Engineer: A tyrosine sits in a loop just past a helix of our target, right after an arginine and a glutamate. The target is a metazoan cullin neddylation domain-containing protein, and the binder is an antibody Fv.

Target sequence: GVKIQTVAAKGESEPERKETRNKVDEDRRHEIEAALVRIMKARKRMPHNLLVSDVTLQLKSRFLPSPVFIKKRIEGLIEREYLARTPEDRKIYIYLA

Starting design: VH: DVQLQESGPSLVKPSQTLSLTCSVTGDSIRFLGWSWIRKFPGNRLEYMGYVRRSGKTYYNPSLKSRISITRDTSKNQYYLDLNSVTTEDTATYYCANRPLDYWGQGTLVTVSA VL: DIVLTQSPATLSVTPGNSVSLSCRASQSVSGFLHWYQQKSHESPRLLIKFASILDSGIPSRFSGSGSGTDFTLSINSVETEDFGMYFCQQDRTRNPTFGGGTKLEIK

The predicted pose of the binder on its target:
């Protein structure tokens, strides 16, 4: 007969599963933000596509960040004034002290 | 090599307005955000508020009705006004950029009758 | 308001030993958690930015870890110059806040 995989006979409750996903999401946000700051502090000025590529390369052994998620983290860093877009080209970022 | 220096009175009477100036050298203040922080007796730090590059201000809710942070880019200075002070406002006041990697030396302000 | 709770309030240590200082946030600050040192009669000095990034010129015996709500500053082999106050600070929100501080003192 067909081997039916055991439905999680004893697993995490829904609140526990949500908390686990939230902790993983927090760790990944932190790692992306930290990588962004490390790269931008060293480079001072970078185009968007190169910054996304460098972040991806730094993190690929841990997880593969999506470009959309990286962009959201960049926007958060701009809001907190760790980064800014240049006036002449909005696809270029500069590091603020 | 950005440098910050606080200036203003060291003694203010209760109910008066505390007014401090932060003078910035080494870069134009229009390119960064700027903060005021104070340290109470007993080593407690309080983030009072900041002004963003855009000129938009954000204040600690406990101070919102009393605090004003302004800037004058032509003088490369920004300012703190804290209204209606009490003895509980006695503290060392620091100016700092945002995100707090350049600090002034601090100025002690005593509020006393 | 995001409350940052630092523990212990005072930490006594013999130079050469290692210590860890705790900062817990009342709600998630993601990685927007920074560490400062303040020695007597000095302004605060940034040690660690974004939970784990050492600022320029800070000795490698300092390190930071954590994300979300639980953060740790570690000092490996404390030196006499390290005694003083240590504060965590969050800027995840438009109302940045400091922790209450940990005093590191000689045992």
């Amino acid at each position: 007969g067909v081997k039916i995989q055991t439905v999680a006979a004893k697993g995490e409750s829904e609140p526990e599963r949500k908390e686990t996903r939230n902790k993983v999401d927090e760790d990944r946000r932190h790692e992306i933000e930290a990588a962004l700051v490390r790269i931008m502090k060293a480079r001072k000025r970078m185009p968007h596509n190169l910054l996304v590529s460098d972040v991806t390369l730094q993190l690929k052994s841990r997880f593969l960040p999506s470009p959309v998620f990286i962009k959201k983290r960049i926007e958060g860093l701009i809001e907190r004034e760790y980064l800014a877009r240049t006036p002449e080209d909005r696809k270029i970022y500069i590091y603020l002290a | 090599d950005v440098q910050l220096q606080e200036s203003g009175p060291s003694l203010v009477k209760p109910s008066q307005t505390l007014s401090l100036t932060c003078s910035v050298t080494g870069d134009s203040i229009r390119f960064l955000g700027w903060s005021w922080i104070r340290k109470f007796p007993g080593n407690r730090l309080e983030y009072m508020g900041y002004v963003r590059r855009s000129g938009k201000t954000y204040y600690n809710p406990s101070l919102k009705s009393r605090i004003s942070i302004t800037r004058d880019t032509s003088k490369n200075q920004y300012y703190l006004d804290l209204n209606s002070v009490t003895t509980e406002d006695t503290a060392t006041y620091y100016c700092a950029n945002r995100p707090l990697d350049y600090w002034g030396q601090g100025t002690l302000v005593t509020v006393s009758a | 308001d995001i409350v940052l709770t630092q523990s212990p309030a005072t930490l006594s240590v013999t130079p050469g030993n290692s210590v860890s200082l705790s900062c817990r946030a009342s709600q998630s600050v993601s990685g927007f958690l920074h560490w400062y040192q303040q020695k007597s009669h000095e302004s605060p000095r940034l040690l660690i930015k974004f939970a784990s990034i050492l600022d320029s010129g800070i000795p490698s015996r300092f390190s930071g870890s954590g994300s979300g709500t639980d953060f740790t500053l570690s000092i490996n082999s404390v030196e006499t110059e390290d005694f003083g106050m240590y504060f965590c600070q969050q800027d995840r929100t438009r109302n940045p806040t400091f922790g209450g501080g940990t005093k590191l003192e000689i045992k």

How does the Fv meet that tyrosine?

Analyst: All structures and outcomes here are computed predictions, with no experimental measurement behind them. Numbering runs sequentially along each chain; binder residues carry VH or VL, and unprefixed residues are the target's. The tyrosine, Y82, starts among VL F32, VL K49, VL F50 and VL D91. VL also covers the helix bearing E33 and V37, while VH reaches E81 and the terminal A97.

Engineer: What does VH F31R do in CDR-H1?

Analyst: It ranks better and becomes the running best. The phenylalanine only grazes L96, whereas the arginine hydrogen-bonds to its backbone. That polar contact plausibly outweighs the bond lost between VH G33 and E81.

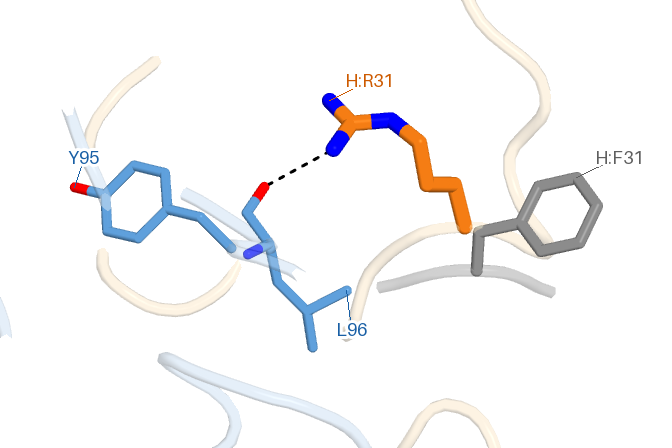
VH F31R near Y95 and L96, with the old side chain gray, the new one orange and target residues blue. In every panel, a dashed line is a polar contact in that particular model; the description keeps to bonds found in a majority of the models.

Engineer: And adding VH G33H/VH P99G/VL R94K?

Analyst: This mutant ranks better, so all three mutations carry forward. Where glycine offered no side chain, VH H33 hydrogen-bonds to E81 and rests against it and L96; VH Y50 also engages E81. VH G99 gives up the proline's contact with Y82, the salt bridges to E79 disappear, and VH R31 loses its bond to L96. Better coverage of E81 may compensate, though no single mutation can take the credit.

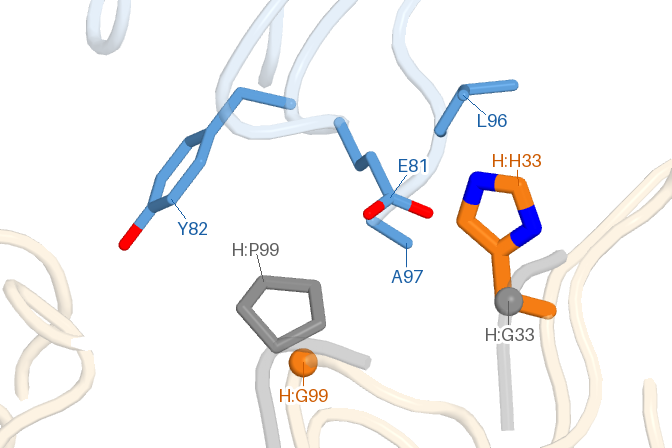
VH G33H/VH P99G with E81, Y82, L96 and A97.

Engineer: How does VH D101Y/VL I53K fare?

Analyst: Far worse than the running best. VH D101 in CDR-H3 normally forms a salt bridge with K41, and VL I53 in CDR-L2 lies against V37 and R38. The mutant cannot be placed reliably, so I can only suspect that removing an acid and adding a base suits this positive patch poorly.

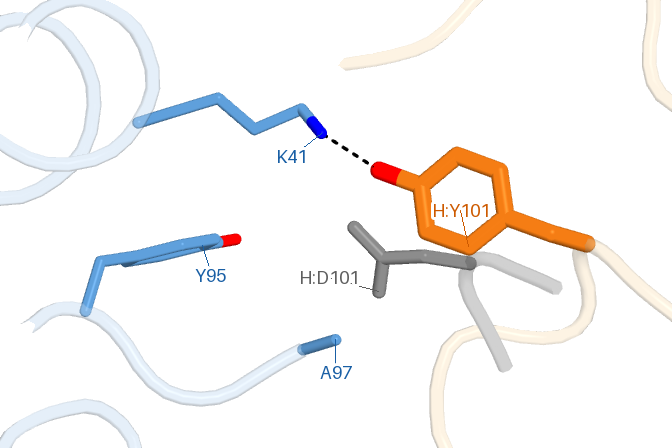
VH D101Y with K41, Y95 and A97.

Engineer: What about VH R98K in CDR-H3?

Analyst: It ranks about the same and is not kept. The arginine leans on E81, while the lysine hydrogen-bonds to the backbone of R80. Both are long and positive, and the trade looks even.

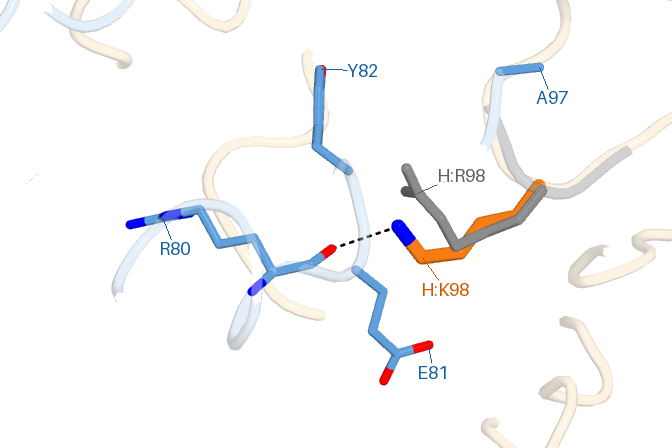
VH R98K with R80, E81, Y82 and A97.

Engineer: Suppose we take VL F32L/VL F50I.

Analyst: That ranks far worse. In CDR-L1, VL L32 still reaches R80 and Y82 but misses L77. In CDR-L2, VL I50 keeps V37 but lets go of E33 and A34. The smaller aliphatic side chains seem unable to cover the helices as the flat rings do.

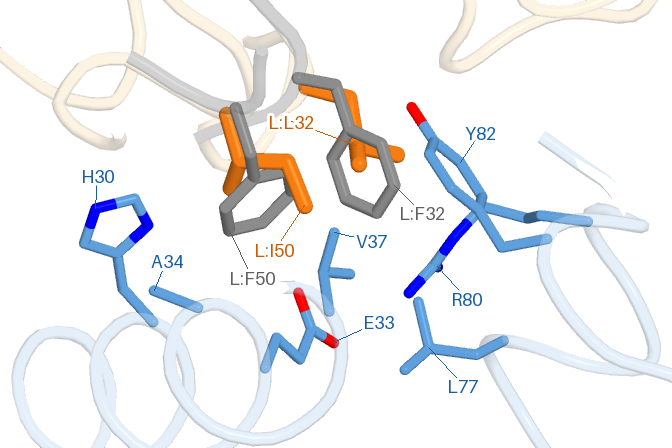
VL F32L/VL F50I with H30, E33, A34, V37, L77, R80 and Y82.

Engineer: And the framework mutation VL K49I?

Analyst: The mutant ranks worse. The lysine lies along both K41 and Y82, but isoleucine touches only K41, and VH H33 slips off L96. A short, branched side chain probably lacks the reach for the tyrosine.

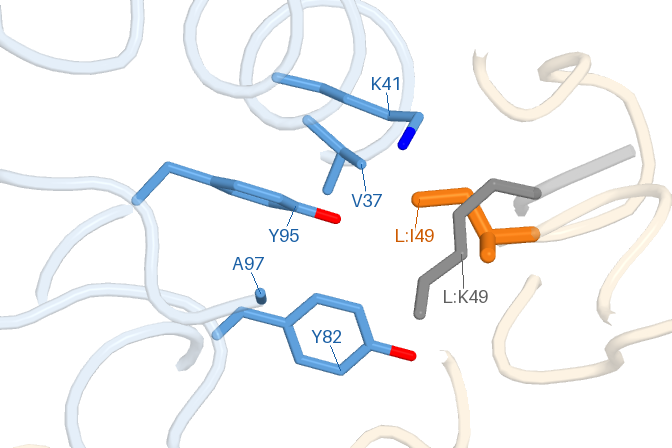
VL K49I with V37, K41, Y82, Y95 and A97.

Engineer: Where does VL G31S land?

Analyst: It ranks worse. Glycine and serine alike only brush H30 from CDR-L1, and some contacts are even gained elsewhere, so the contacts do not explain the drop.

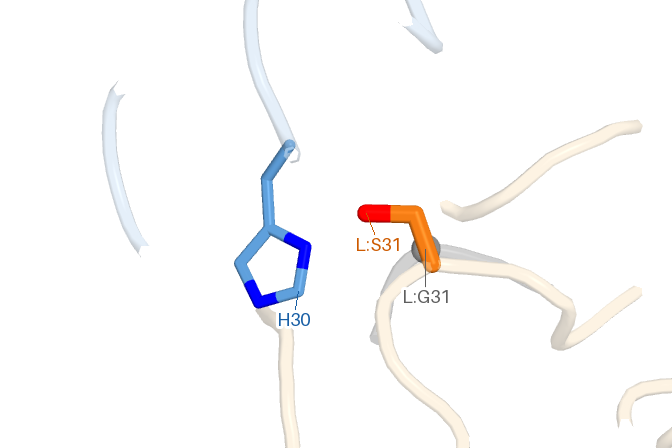
VL G31S beside H30.

Engineer: What comes of VH Y102F?

Analyst: The ranking is essentially unchanged, and the tyrosine stays. Phenylalanine settles against A97, which the tyrosine hardly reaches, but neither that contact nor the missing hydroxyl appears to matter much.

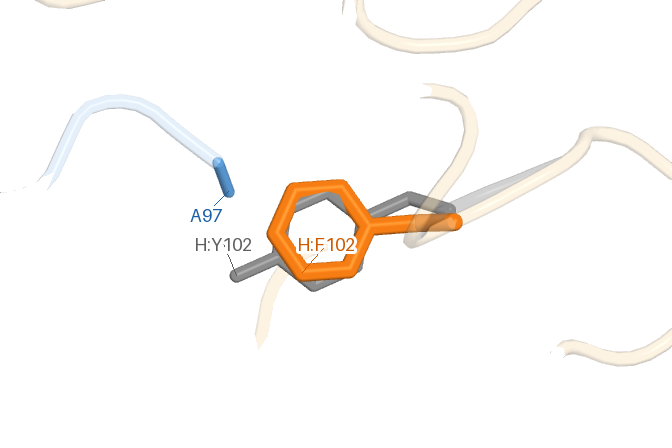
VH Y102F beside A97.

Engineer: And VH L32T?

Analyst: It ranks level with the running best and is left aside. Leucine's hydrophobic contact with L96 gives way to a hydrogen bond from threonine to that residue's backbone, and VH G99 gains a backbone bond with A97. Either chemistry seems acceptable here.

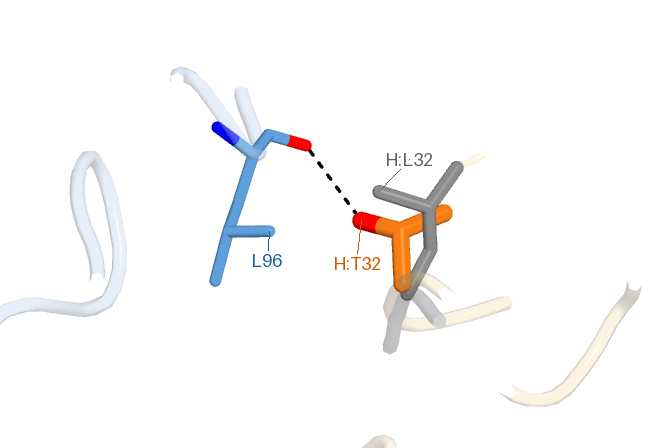
VH L32T beside L96.

Engineer: What happens with VH R31F/VL F32Y?

Analyst: The pair ranks far worse. At VH 31, both residues now merely skim L96. VL Y32 keeps R80 but loses L77 and Y82, and VH D101 leaves A97. The added hydroxyl may displace the ring, although undoing the earlier arginine gain could also contribute.

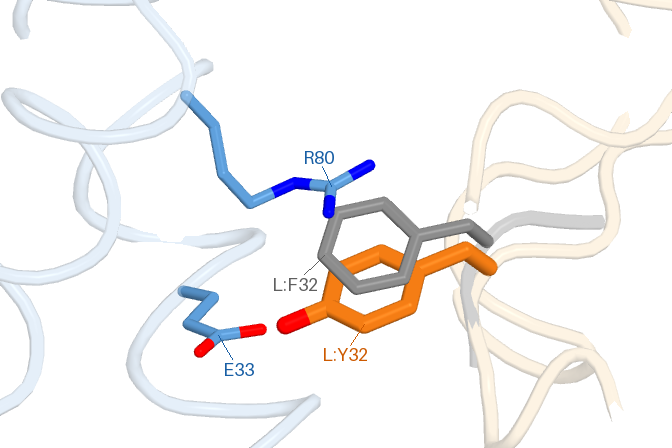
VL F32Y with E33 and R80, the old binder laid onto the new pose.

Engineer: How about VL D91W/VL R92P in CDR-L3?

Analyst: Far worse again. Tryptophan touches Y82 and A97 but loses the aspartate's hydrogen bond to Y82. Proline touches R80 and Y82 but loses the backbone bond to R80. VH Y50 also leaves E81. Added nonpolar contact apparently cannot replace these polar anchors.

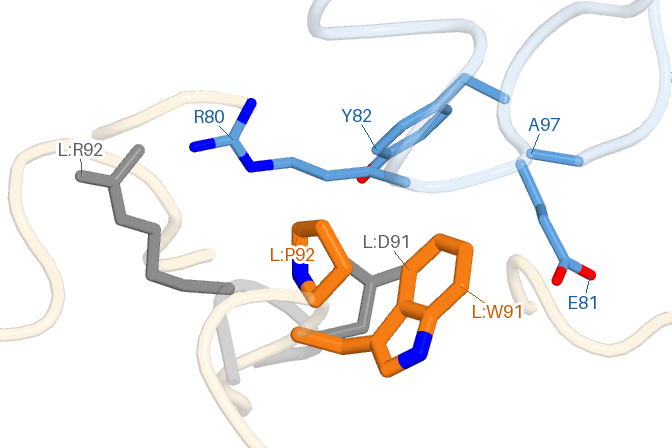
VL D91W/VL R92P with R80, E81, Y82 and A97.

Engineer: What does VL F50A do alone?

Analyst: It ranks far worse. The ring spans E33, A34 and V37, whereas alanine scarcely reaches V37, and VH Y50 loses E81 as well. As a lone mutation, this is direct evidence that the predictions depend on that phenylalanine.

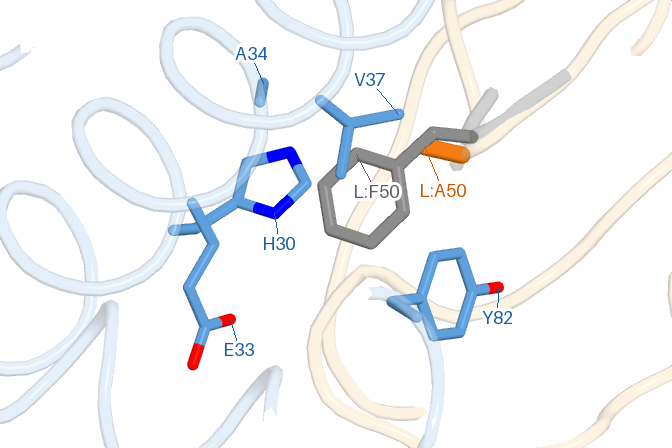
VL F50A with H30, E33, A34, V37 and Y82.

Engineer: And VH N97Q/VL F50P?

Analyst: This mutant also ranks far worse. The longer glutamine in CDR-H3 reaches the backbones of L96 and A97, which asparagine only approached. Proline, however, retains just V37 of the ring's partners. Given the alanine result, losing the ring is the likelier cause, and the glutamine's own effect is unknown.

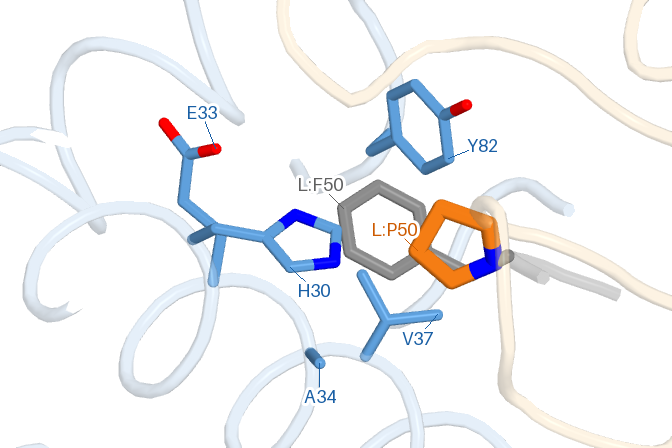
VL F50P with H30, E33, A34, V37 and Y82.

Engineer: What do the predictions make of VH D101F/VL K49W?

Analyst: They rank it far worse. The mutations remove the salt bridge to K41 and put a bulky ring where the slender VL K49 meets K41 and Y82. Crowding and the lost charge pair are both plausible causes, but the modelled complex is too uncertain to show new contacts.

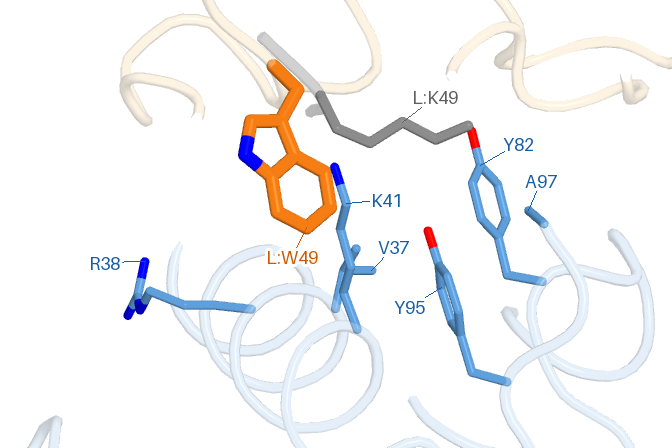
VL K49W with V37, R38, K41, Y82, Y95 and A97.

Engineer: How does VH R53Y/VL R92Y compare?

Analyst: It ranks better and takes over as the running best. In CDR-H2, VH Y53 covers I94 as well as the L96 that arginine touched. VL Y92 keeps the backbone bond to R80, adds further hydrogen bonding to it, and no longer sets a positive charge beside it. Wider hydrophobic cover and less repulsion may both help, even though VH R31 now sits near the like-charged K44.

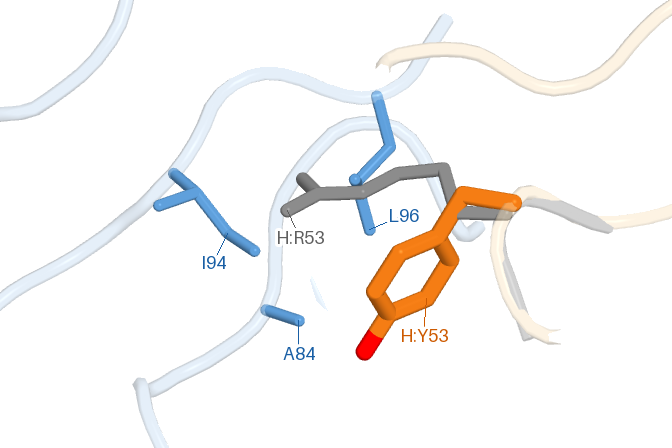
VH R53Y with A84, I94 and L96, the old binder laid onto the new pose.

Engineer: From there, what about VH L32I/VH Y53I/VL F32Y?

Analyst: That ranks worse. VH I32 keeps L96 but loses Y95, VH I53 makes no lasting contact, and VL Y32 loses E33 while holding L77, R80 and Y82. Uncovering the strand at I94 and Y95 may be costly, and VL F32Y again features in a poorer mutant, though it is never isolated.

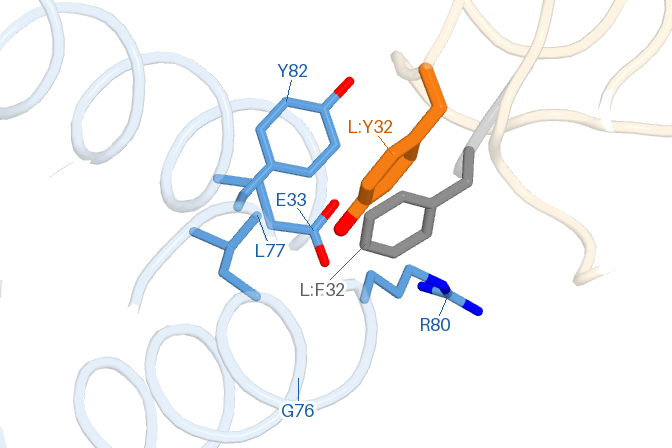
VL F32Y with E33, G76, L77, R80 and Y82.

Engineer: And VH H33W/VH G99A/VL Y92D?

Analyst: The combination ranks far worse. Tryptophan still lies against E81 and L96 but loses the hydrogen bonds that VH H33 makes to their backbones. Alanine touches Y82 but forfeits the glycine's backbone bond with A97. Aspartate forms a salt bridge with R80 in place of the tyrosine's contacts. The new interactions seem not to repay the lost hydrogen bonds, but the blame cannot be divided.

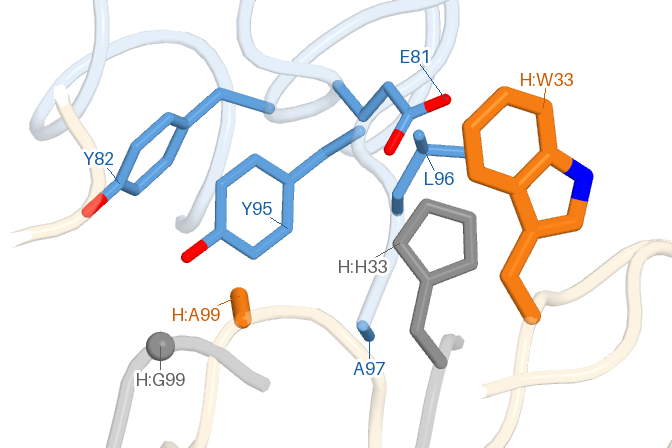
VH H33W/VH G99A with E81, Y82, Y95, L96 and A97.

Engineer: Which design comes out on top?

Analyst: The one carrying VH F31R/VH G33H/VH R53Y/VH P99G/VL R94K/VL R92Y. It ranks far better than the start, and its interface is predicted with confidence.

Its sequence: VH: DVQLQESGPSLVKPSQTLSLTCSVTGDSIRRLHWSWIRKFPGNRLEYMGYVRYSGKTYYNPSLKSRISITRDTSKNQYYLDLNSVTTEDTATYYCANRGLDYWGQGTLVTVSA VL: DIVLTQSPATLSVTPGNSVSLSCRASQSVSGFLHWYQQKSHESPRLLIKFASILDSGIPSRFSGSGSGTDFTLSINSVETEDFGMYFCQQDYTKNPTFGGGTKLEIK

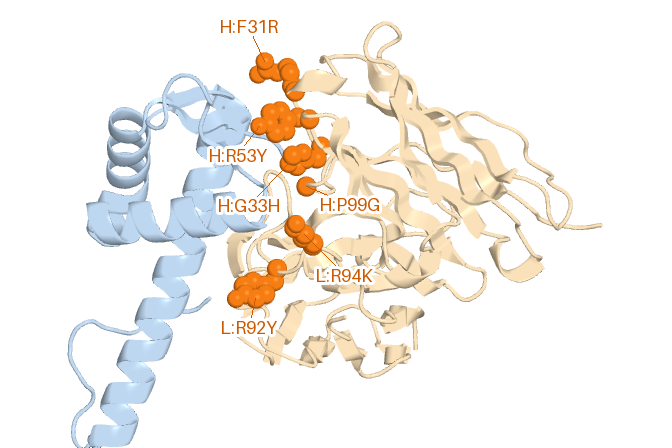
The whole final complex, with the target pale blue, the binder pale orange and side chains that differ from the start as orange spheres.

Engineer: So what does this target want from a binder?

Analyst: The predictions favor phenylalanines at VL 50 and VL 32, covering the helical surface at E33, A34, V37 and L77 and flanking Y82. That tyrosine also takes hydrogen bonds from the long VL K49 and the acidic VL D91. R80 suits a neutral, hydrogen-bonding ring such as VL Y92, while K41 pairs with the acid VH D101.

On the VH side, the favored design surrounds E81 with the polar VH H33, VH Y50 and VH R52, lays VH Y53 over I94 and L96, and bonds to the backbone of A97 through CDR-H3, with glycine at VH 99. Arginine beats phenylalanine at VH 31, while VH 32, VH 98 and VH 102 tolerate modest changes.

The clearest things to avoid are shrinking VL F50, putting isoleucine at VL 49 and replacing VL G31 with serine. On evidence from combined mutations only, the predictions also discourage altering VL F32 or trading the polar anchors VH H33, VH D101 and VL D91 for bulky aromatic rings.